# Side-chain substitutions in a minibinder against a Parcubacteria nucleotidyltransferase domain protein

The target is a polymerase beta nucleotidyltransferase domain-containing protein from the Parcubacteria group.

Target sequence: MPVVFLFPAAWYYKRVEKIDKIKEKASNLAKKYDLDLLVLFGSQVSGRTHKKSDYDIGFISKHPKGLEEEIRMEFELSEDLRVGKIDLVNLKKASPLLMKSVTDNSILLYQREPTLYARFKIYALKLFIEARRLFDLREVVIQKFILKHSPR

Starting binder sequence: MYSKEEQKEFIKFLIEEFDLEDDAERLVENGFDLEKLYEIAAEVIDSGIEDDDEAMEEIEKELEKYGLSEELLNDALLLAMVIWMALQEEKEAQ

Computed backbone of the complex, before any changes:
């Protein structure tokens, strides 16, 4: 058996340790900036690595953060995690499609309260359902218009 | 009320419809019975609760009895709420 097969747990354990370190740094930042939720999403979660070391991190804060604070948080996360680029996203300002994407594929980094992550995902799903209903209504209107201009 | 087999298919349909395969898989891999989430959601339907926030609080209260890790509690609450919302929509459509 190749040595690689004898150590599958080693690479898994190192990945788990990396995530734990990310959660530790994220928790420190969340407490410093009084954040409610931090999640990792995008390519780092899906395993698609062609976007070299980009980290998509979403946050929720009950108290509004201005652009300057967001830049500071991005910089501090980049330094704390020792990564080249952090893309920090305010999830309260995110589109329903972006929120749904986070719901589908994310890793919880920090939540102030035990079920806040689930509550965000439920909210995102509710917005996604409403958006689909509006899309379906548009399809009905388009079909109605087409039928009106069809001589049959 | 769905039969046991219909409940399994209903849950599977919702998981696929809302892209919850990873959330459901974490629960199953850790020994949690997804049909229990249906039972909890159905009990909340039967109680007459119609407000989303009230339903969520009641479901969370029931889930606390299972001693789930924080990660699994989030997965269970999300999936149970999806089931509840689907059952509530069916009830209102009748």
């Amino acid at each position: 058996m190749p040595v690689v097969f004898l150590f599958p747990a080693a690479w898994y354990y190192k990945r788990v340790e990396k995530i734990d370190k990310i959660k530790e740094k994220a928790s420190n930042l969340a407490k410093k900036y009084d954040l409610d939720l931090l999640v990792l999403f995008g390519s780092q979660v899906s395993g698609r690595t062609h976007k070299k070391s980009d980290y998509d991190i979403g946050f929720i804060s009950k108290h509004p953060k201005g652009l300057e604070e967001e830049i500071r948080m991005e910089f501090e996360l980049s330094e704390d995690l020792r990564v080249g680029k952090i893309d920090l996203v305010n999830l309260k300002k995110a589109s329903p499609l972006l929120m749904k994407s986070v719901t589908d594929n994310s890793i919880l980094l920090y939540q102030r309260e035990p079920t806040l992550y689930a509550r965000f995902k439920i909210y995102a799903l509710k917005l996604f359902i409403e958006a689909r209903r509006l899309f379906d209504l548009r399809e009905v209107v388009i079909q109605k218009f087409i039928l009106k201009h069809s001589p049959r | 009320m769905y039969s046991k087999e219909e409940q399994k298919e209903f849950i599977k349909f919702l998981i696929e419809e809302f892209d919850l395969e990873d959330d459901a898989e974490r629960l199953v891999e850790n020994g949690f019975d997804l049909e229990k989430l249906y039972e909890i959601a159905a009990e909340v339907i039967d109680s007459g609760i119609e407000d989303d926030d009230e339903a969520m609080e009641e479901i969370e209260k029931e889930l606390e009895k299972y001693g789930l890790s924080e990660e699994l509690l989030n997965d269970a609450l999300l999936l149970a709420m999806v089931i509840w919302m689907a059952l509530q929509e069916e009830k209102e459509a009748q």

All structures and effects described here are computed predictions, untested by experiment.

## Round 1

Changing binder phenylalanine 18 to tyrosine, in helix 1, gives a large predicted gain and establishes the working design. Both rings rest against target Leu125 and Ile129, so local contacts do not explain the difference. New packing by binder Tyr2, Glu9 and Phe10 around target Phe145 and His149 may contribute.

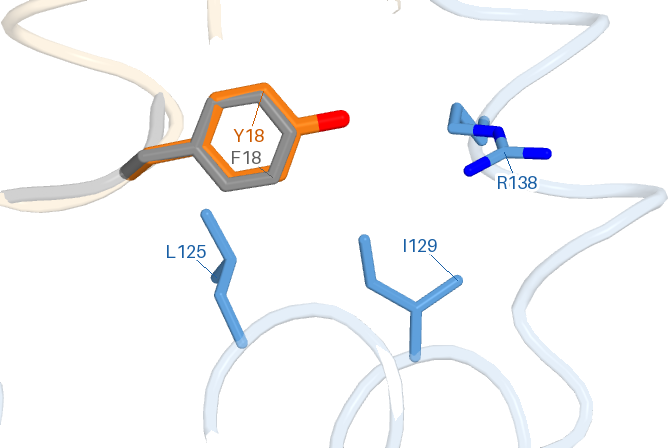
Phenylalanine 18 (gray) to tyrosine (orange), with target Leu125, Ile129 and Arg138 in blue. These views use one predicted model apiece and draw its polar contacts as dashes; only those that persist from model to model count as bonds in the text.

## Round 2

With methionine 56 to isoleucine in helix 4 and leucine 78 to phenylalanine in helix 5, the modelled interaction gets stronger, and both are kept. Position 56 still meets target Arg119 and Ile122. The larger Phe78 reaches target Leu125 as well as Lys121 and Ile122, plausibly burying more nonpolar surface, although neither substitution is isolated. Binder Tyr18 also gains a backbone hydrogen bond to target Lys100.

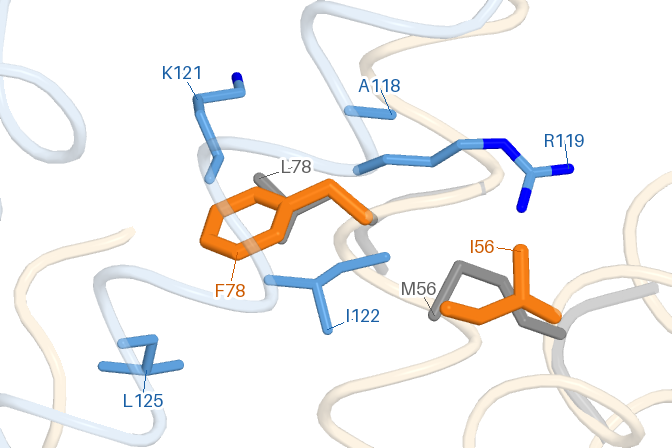
Methionine 56 to isoleucine and leucine 78 to phenylalanine, beside target Arg119, Ile122 and Leu125.

## Round 3

Glutamate 70 to aspartate and glutamate 89 to isoleucine, both in helix 5, make predicted binding much weaker. Ile89 finds new packing against target Leu137 and Arg138, but the shorter Asp70 loses the hydrogen bond to target Gln111, suggesting that reach matters there.

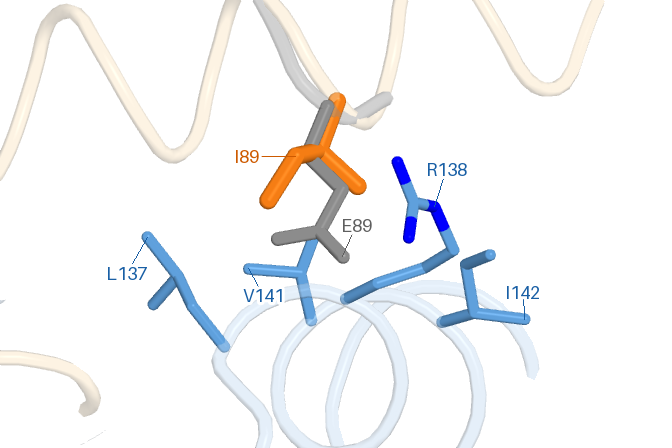
Glutamate 89 to isoleucine, near target Leu137 and Arg138.

## Round 4

Aspartate 23 to glutamine in helix 2, with valine 82 to leucine in helix 5, brings a large predicted loss. Neutral Gln23 cannot keep the salt bridge to target Lys121. This seems the likelier cause, since either residue at 82 only grazes target Leu125.

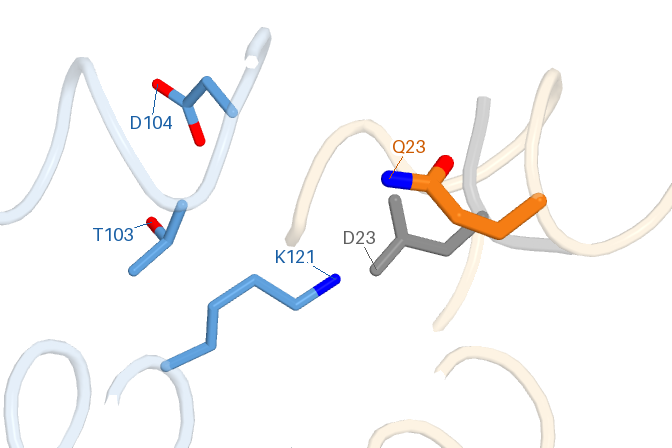
Aspartate 23 to glutamine, near target Thr103, Asp104 and Lys121.

## Round 5

Aspartate 23 to tyrosine, alone, makes the modelled interaction much weaker. The charge that pairs with target Lys121 is again removed, but the complex cannot be placed reliably, so this explanation is tentative.

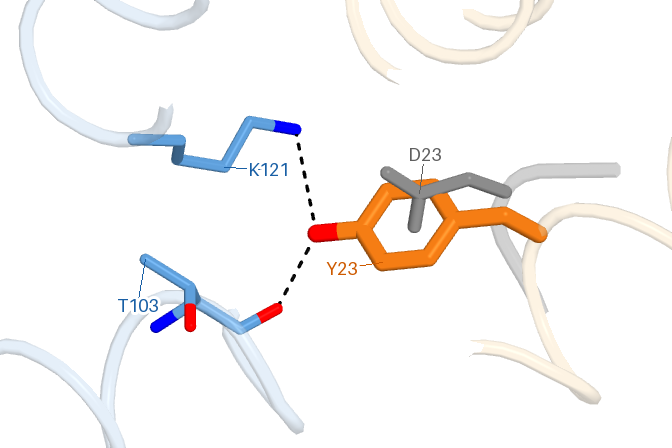
Aspartate 23 to tyrosine, with target Thr103 and Lys121.

## Round 6

Valine 28 to glutamate in helix 2 and methionine 81 to tryptophan in helix 5 yield a predicted gain and join the working design. Position 28 has no lasting target contact either way. The broad indole of Trp81 keeps target Ile122 and adds Lys126, a possible source of the gain, while binder Met85 moves from Lys126 to target Ile129.

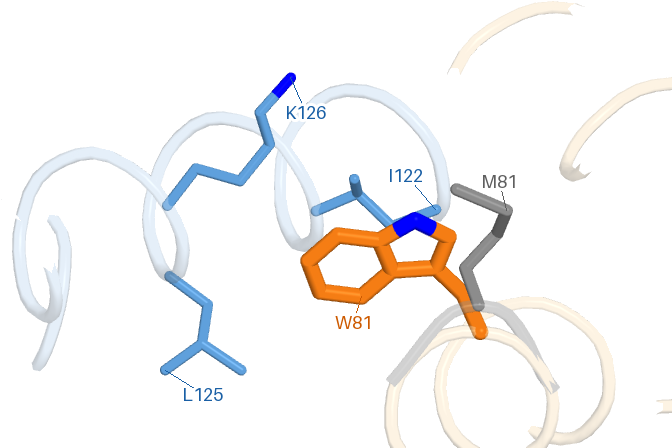
Methionine 81 to tryptophan, beside target Ile122 and Lys126.

## Round 7

After tyrosine 18 to isoleucine and phenylalanine 78 to tryptophan, predicted binding is much weaker. Ile18 retains target Leu125 but loses Ile129 and the backbone hydrogen bond to Lys100. Trp78 adds contact with target Thr103, yet binder Asp75 loses its salt bridge to target Lys121. Either substitution could be responsible.

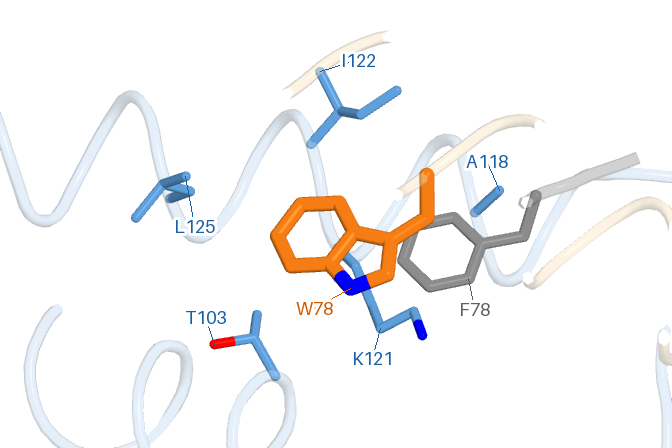
Phenylalanine 78 to tryptophan, among target Thr103, Lys121 and Leu125.

## Round 8

Glutamate 57 to methionine in helix 4 and methionine 85 to isoleucine in helix 5 produce a large predicted loss. Position 57 only brushes target Arg119, before and after. The shorter, branched Ile85 loses target Ile129, and removing an acid near Arg119 may add to the cost.

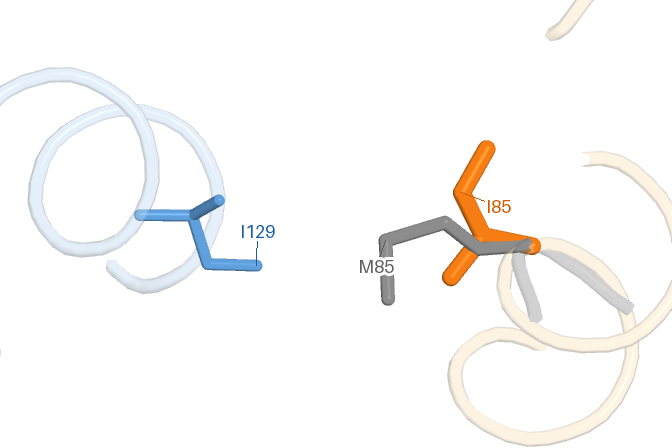
Methionine 85 to isoleucine, with target Ile129.

## Round 9

Pairing phenylalanine 78 to tryptophan with valine 82 to isoleucine weakens the modelled interaction. Trp78 again reaches target Thr103, while Ile82 makes no stable contact. The binder shifts, and its Tyr18 loses target Lys100 and Ile129, perhaps because tryptophan is too bulky at 78.

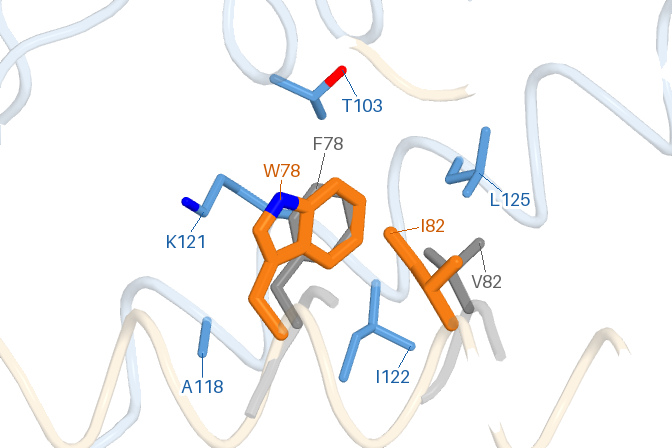
Phenylalanine 78 to tryptophan and valine 82 to isoleucine, near target Thr103 and Leu125.

## Round 10

Leucine 20 to phenylalanine, in helix 2, gives a predicted loss. Unlike leucine, the ring settles against target Thr103 and Leu125, but the salt bridge from binder Asp75 to target Lys121 disappears. The extra packing apparently does not repay the disturbance.

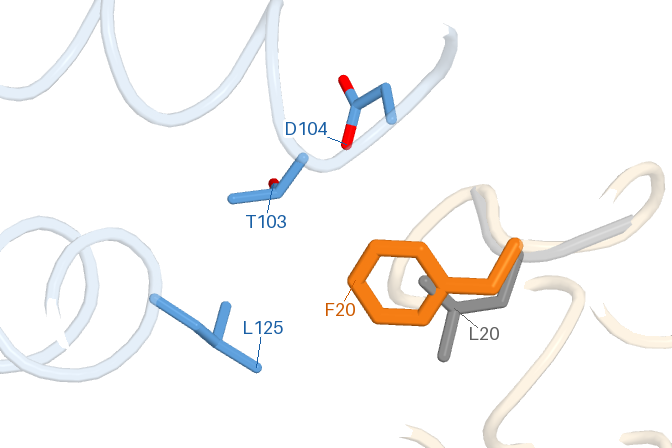
Leucine 20 to phenylalanine, beside target Thr103 and Leu125.

## Round 11

With phenylalanine 78 to isoleucine and glutamate 89 to glutamine, predicted binding is weaker. Ile78 touches the same target residues, though probably with less surface. Gln89 gives up the salt bridge that Glu89 makes with target Arg133 in the working design.

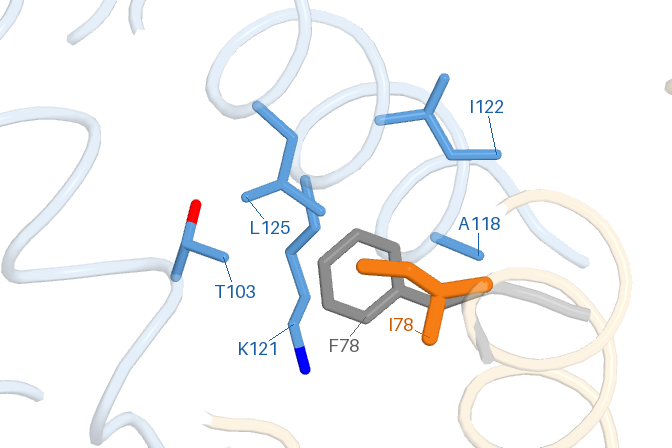
Phenylalanine 78 to isoleucine, with target Lys121, Ile122 and Leu125.

## Round 12

Leucine 77 to threonine and methionine 85 to phenylalanine, both in helix 5, greatly weaken the modelled interaction. Their target partners are unchanged: Thr115 and Ala118 for position 77, Ile129 for 85. Small, polar threonine may fill its site poorly, and binder Asp19 also loses its salt bridge to target Lys100.

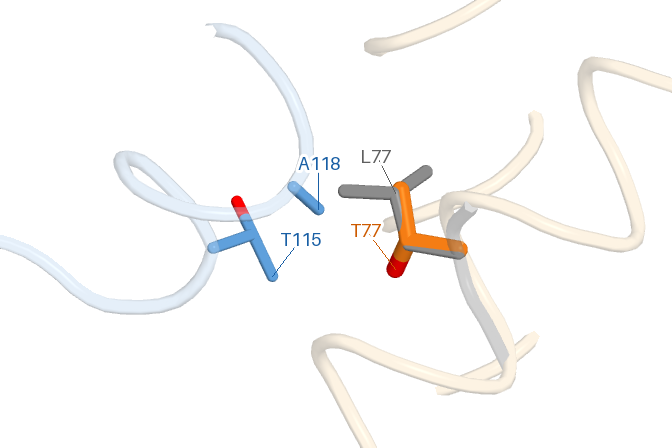
Leucine 77 to threonine, beside target Thr115 and Ala118.

## Round 13

Glutamate 17 to lysine in helix 1 and glutamate 60 to histidine in helix 4 make predicted binding stronger, and both are carried forward. Their respective salt bridges to target Arg132 and Arg119 vanish, but His60 lies against target Pro114 and Thr115. The binder shifts, and its Asp53 and Glu57 both pair with Arg119, which may outweigh the lost bridges.

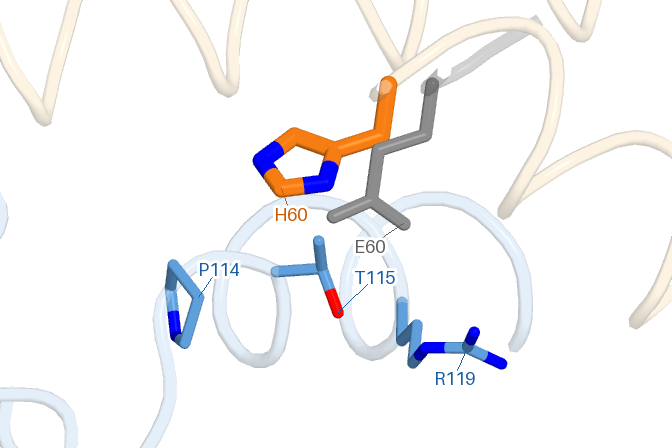
Glutamate 60 to histidine, near target Pro114, Thr115 and Arg119.

## Round 14

Tyrosine 18 to serine with leucine 77 to valine results in a predicted loss. Ser18 loses target Ile129 and scarcely reaches Lys100 or Leu125, while Val77 keeps target Ala118 but not Thr115. Both smaller side chains appear to leave surface uncovered.

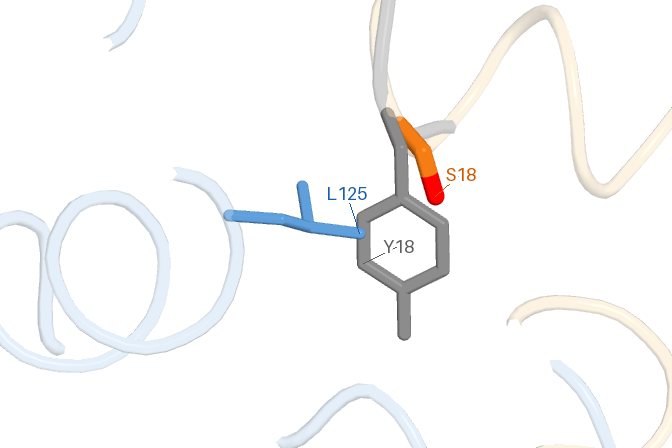
Tyrosine 18 to serine, with target Leu125.

## Round 15

Serine 69 to aspartate, in a loop, and tryptophan 81 to methionine leave predicted binding about the same, so the working design stands. Neither residue at 69 engages the target. Met81 keeps target Ile122 but loses Lys126, possibly offset by binder Met85 also meeting Ile122. Tryptophan therefore seems dispensable in this setting.

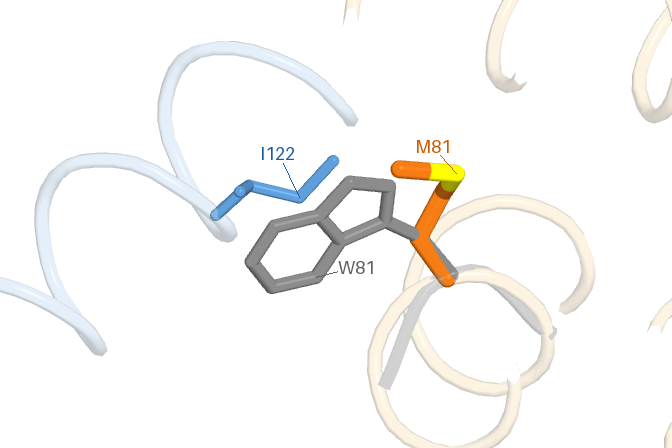
Tryptophan 81 to methionine, beside target Ile122.

## Round 16

Following aspartate 52 to asparagine in helix 4 and asparagine 74 to aspartate in helix 5, the modelled interaction gets weaker. Asn52 forfeits the salt bridge to target Lys126. Asp74 bonds to the target backbone at Tyr117 and Ala118 but no longer at Pro114, whose carbonyl needs a donor such as the asparagine amide.

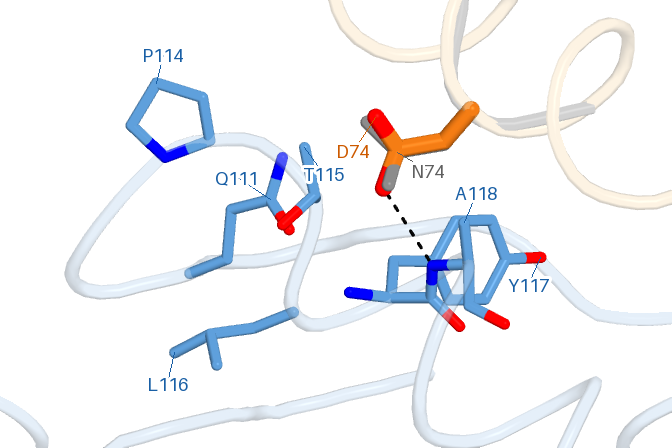
Asparagine 74 to aspartate, among target Pro114, Tyr117 and Ala118.

## Round 17

Phenylalanine 78 to methionine and tryptophan 81 to isoleucine cause a large predicted loss. Met78 keeps the same neighbours, but Ile81 loses target Lys126. The binder shifts and its Asp23 separates from target Lys121, suggesting that removing both rings unsettles the interface.

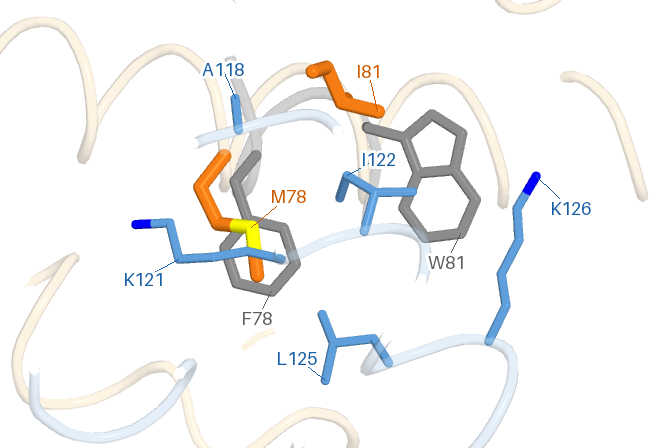
Phenylalanine 78 to methionine and tryptophan 81 to isoleucine, near target Lys121, Ile122 and Lys126.

## Round 18

Isoleucine 56 to methionine with tryptophan 81 to methionine makes predicted binding weaker. Met56 trades target Ile122 for Ala118, and Met81 loses target Lys126. Because Met81 is tolerated in round 15, position 56 is the likelier cause.

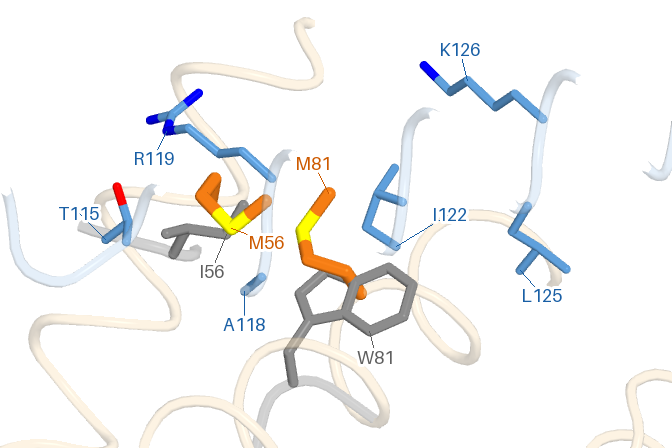
Isoleucine 56 to methionine and tryptophan 81 to methionine, with target Ala118, Ile122 and Lys126.

## What the predictions favor

The best design is that of round 13, with much stronger predicted binding than the start. It carries Lys17, Tyr18, Glu28, Ile56, His60, Phe78 and Trp81.

Final binder sequence: MYSKEEQKEFIKFLIEKYDLEDDAERLEENGFDLEKLYEIAAEVIDSGIEDDDEAIEEIHKELEKYGLSEELLNDALFLAWVIWMALQEEKEAQ

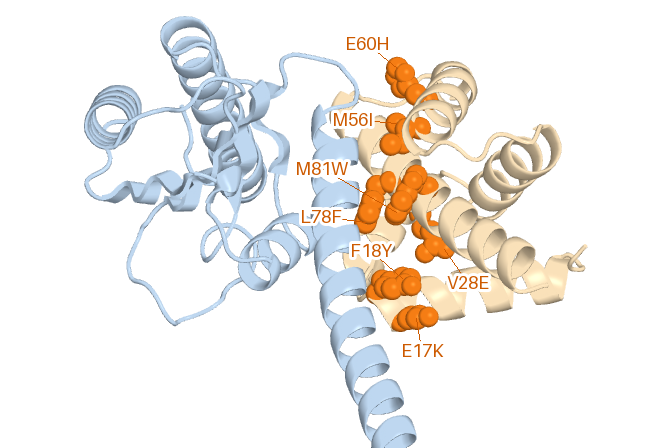
The final complex, with the target pale blue, the binder pale orange and substituted side chains as orange spheres.

The predictions favor a closely fitted nonpolar core along the target helix from Ala118 to Ile129. The binder supplies tyrosine at 18, the only gain isolated by a single substitution, with isoleucine at 56, leucine at 77, phenylalanine at 78 and tryptophan or methionine at 81.

Around this core, they favor acids facing the target's basic residues: binder Asp23 and Asp75 for Lys121, Asp52 for Lys126, and Asp53 and Glu57 for Arg119. Near target Gln111 and Pro114, they favor histidine at binder position 60, glutamate's reach at 70 and a hydrogen-bond donor at 74.

Although most evidence comes from paired substitutions, the predictions argue against neutralizing binder Asp23 or Asp52, shrinking 18 or 77, replacing Phe78 or Met85, and adding bulk at 20. New contacts tend not to help when they cost the binder a salt bridge to target Lys121.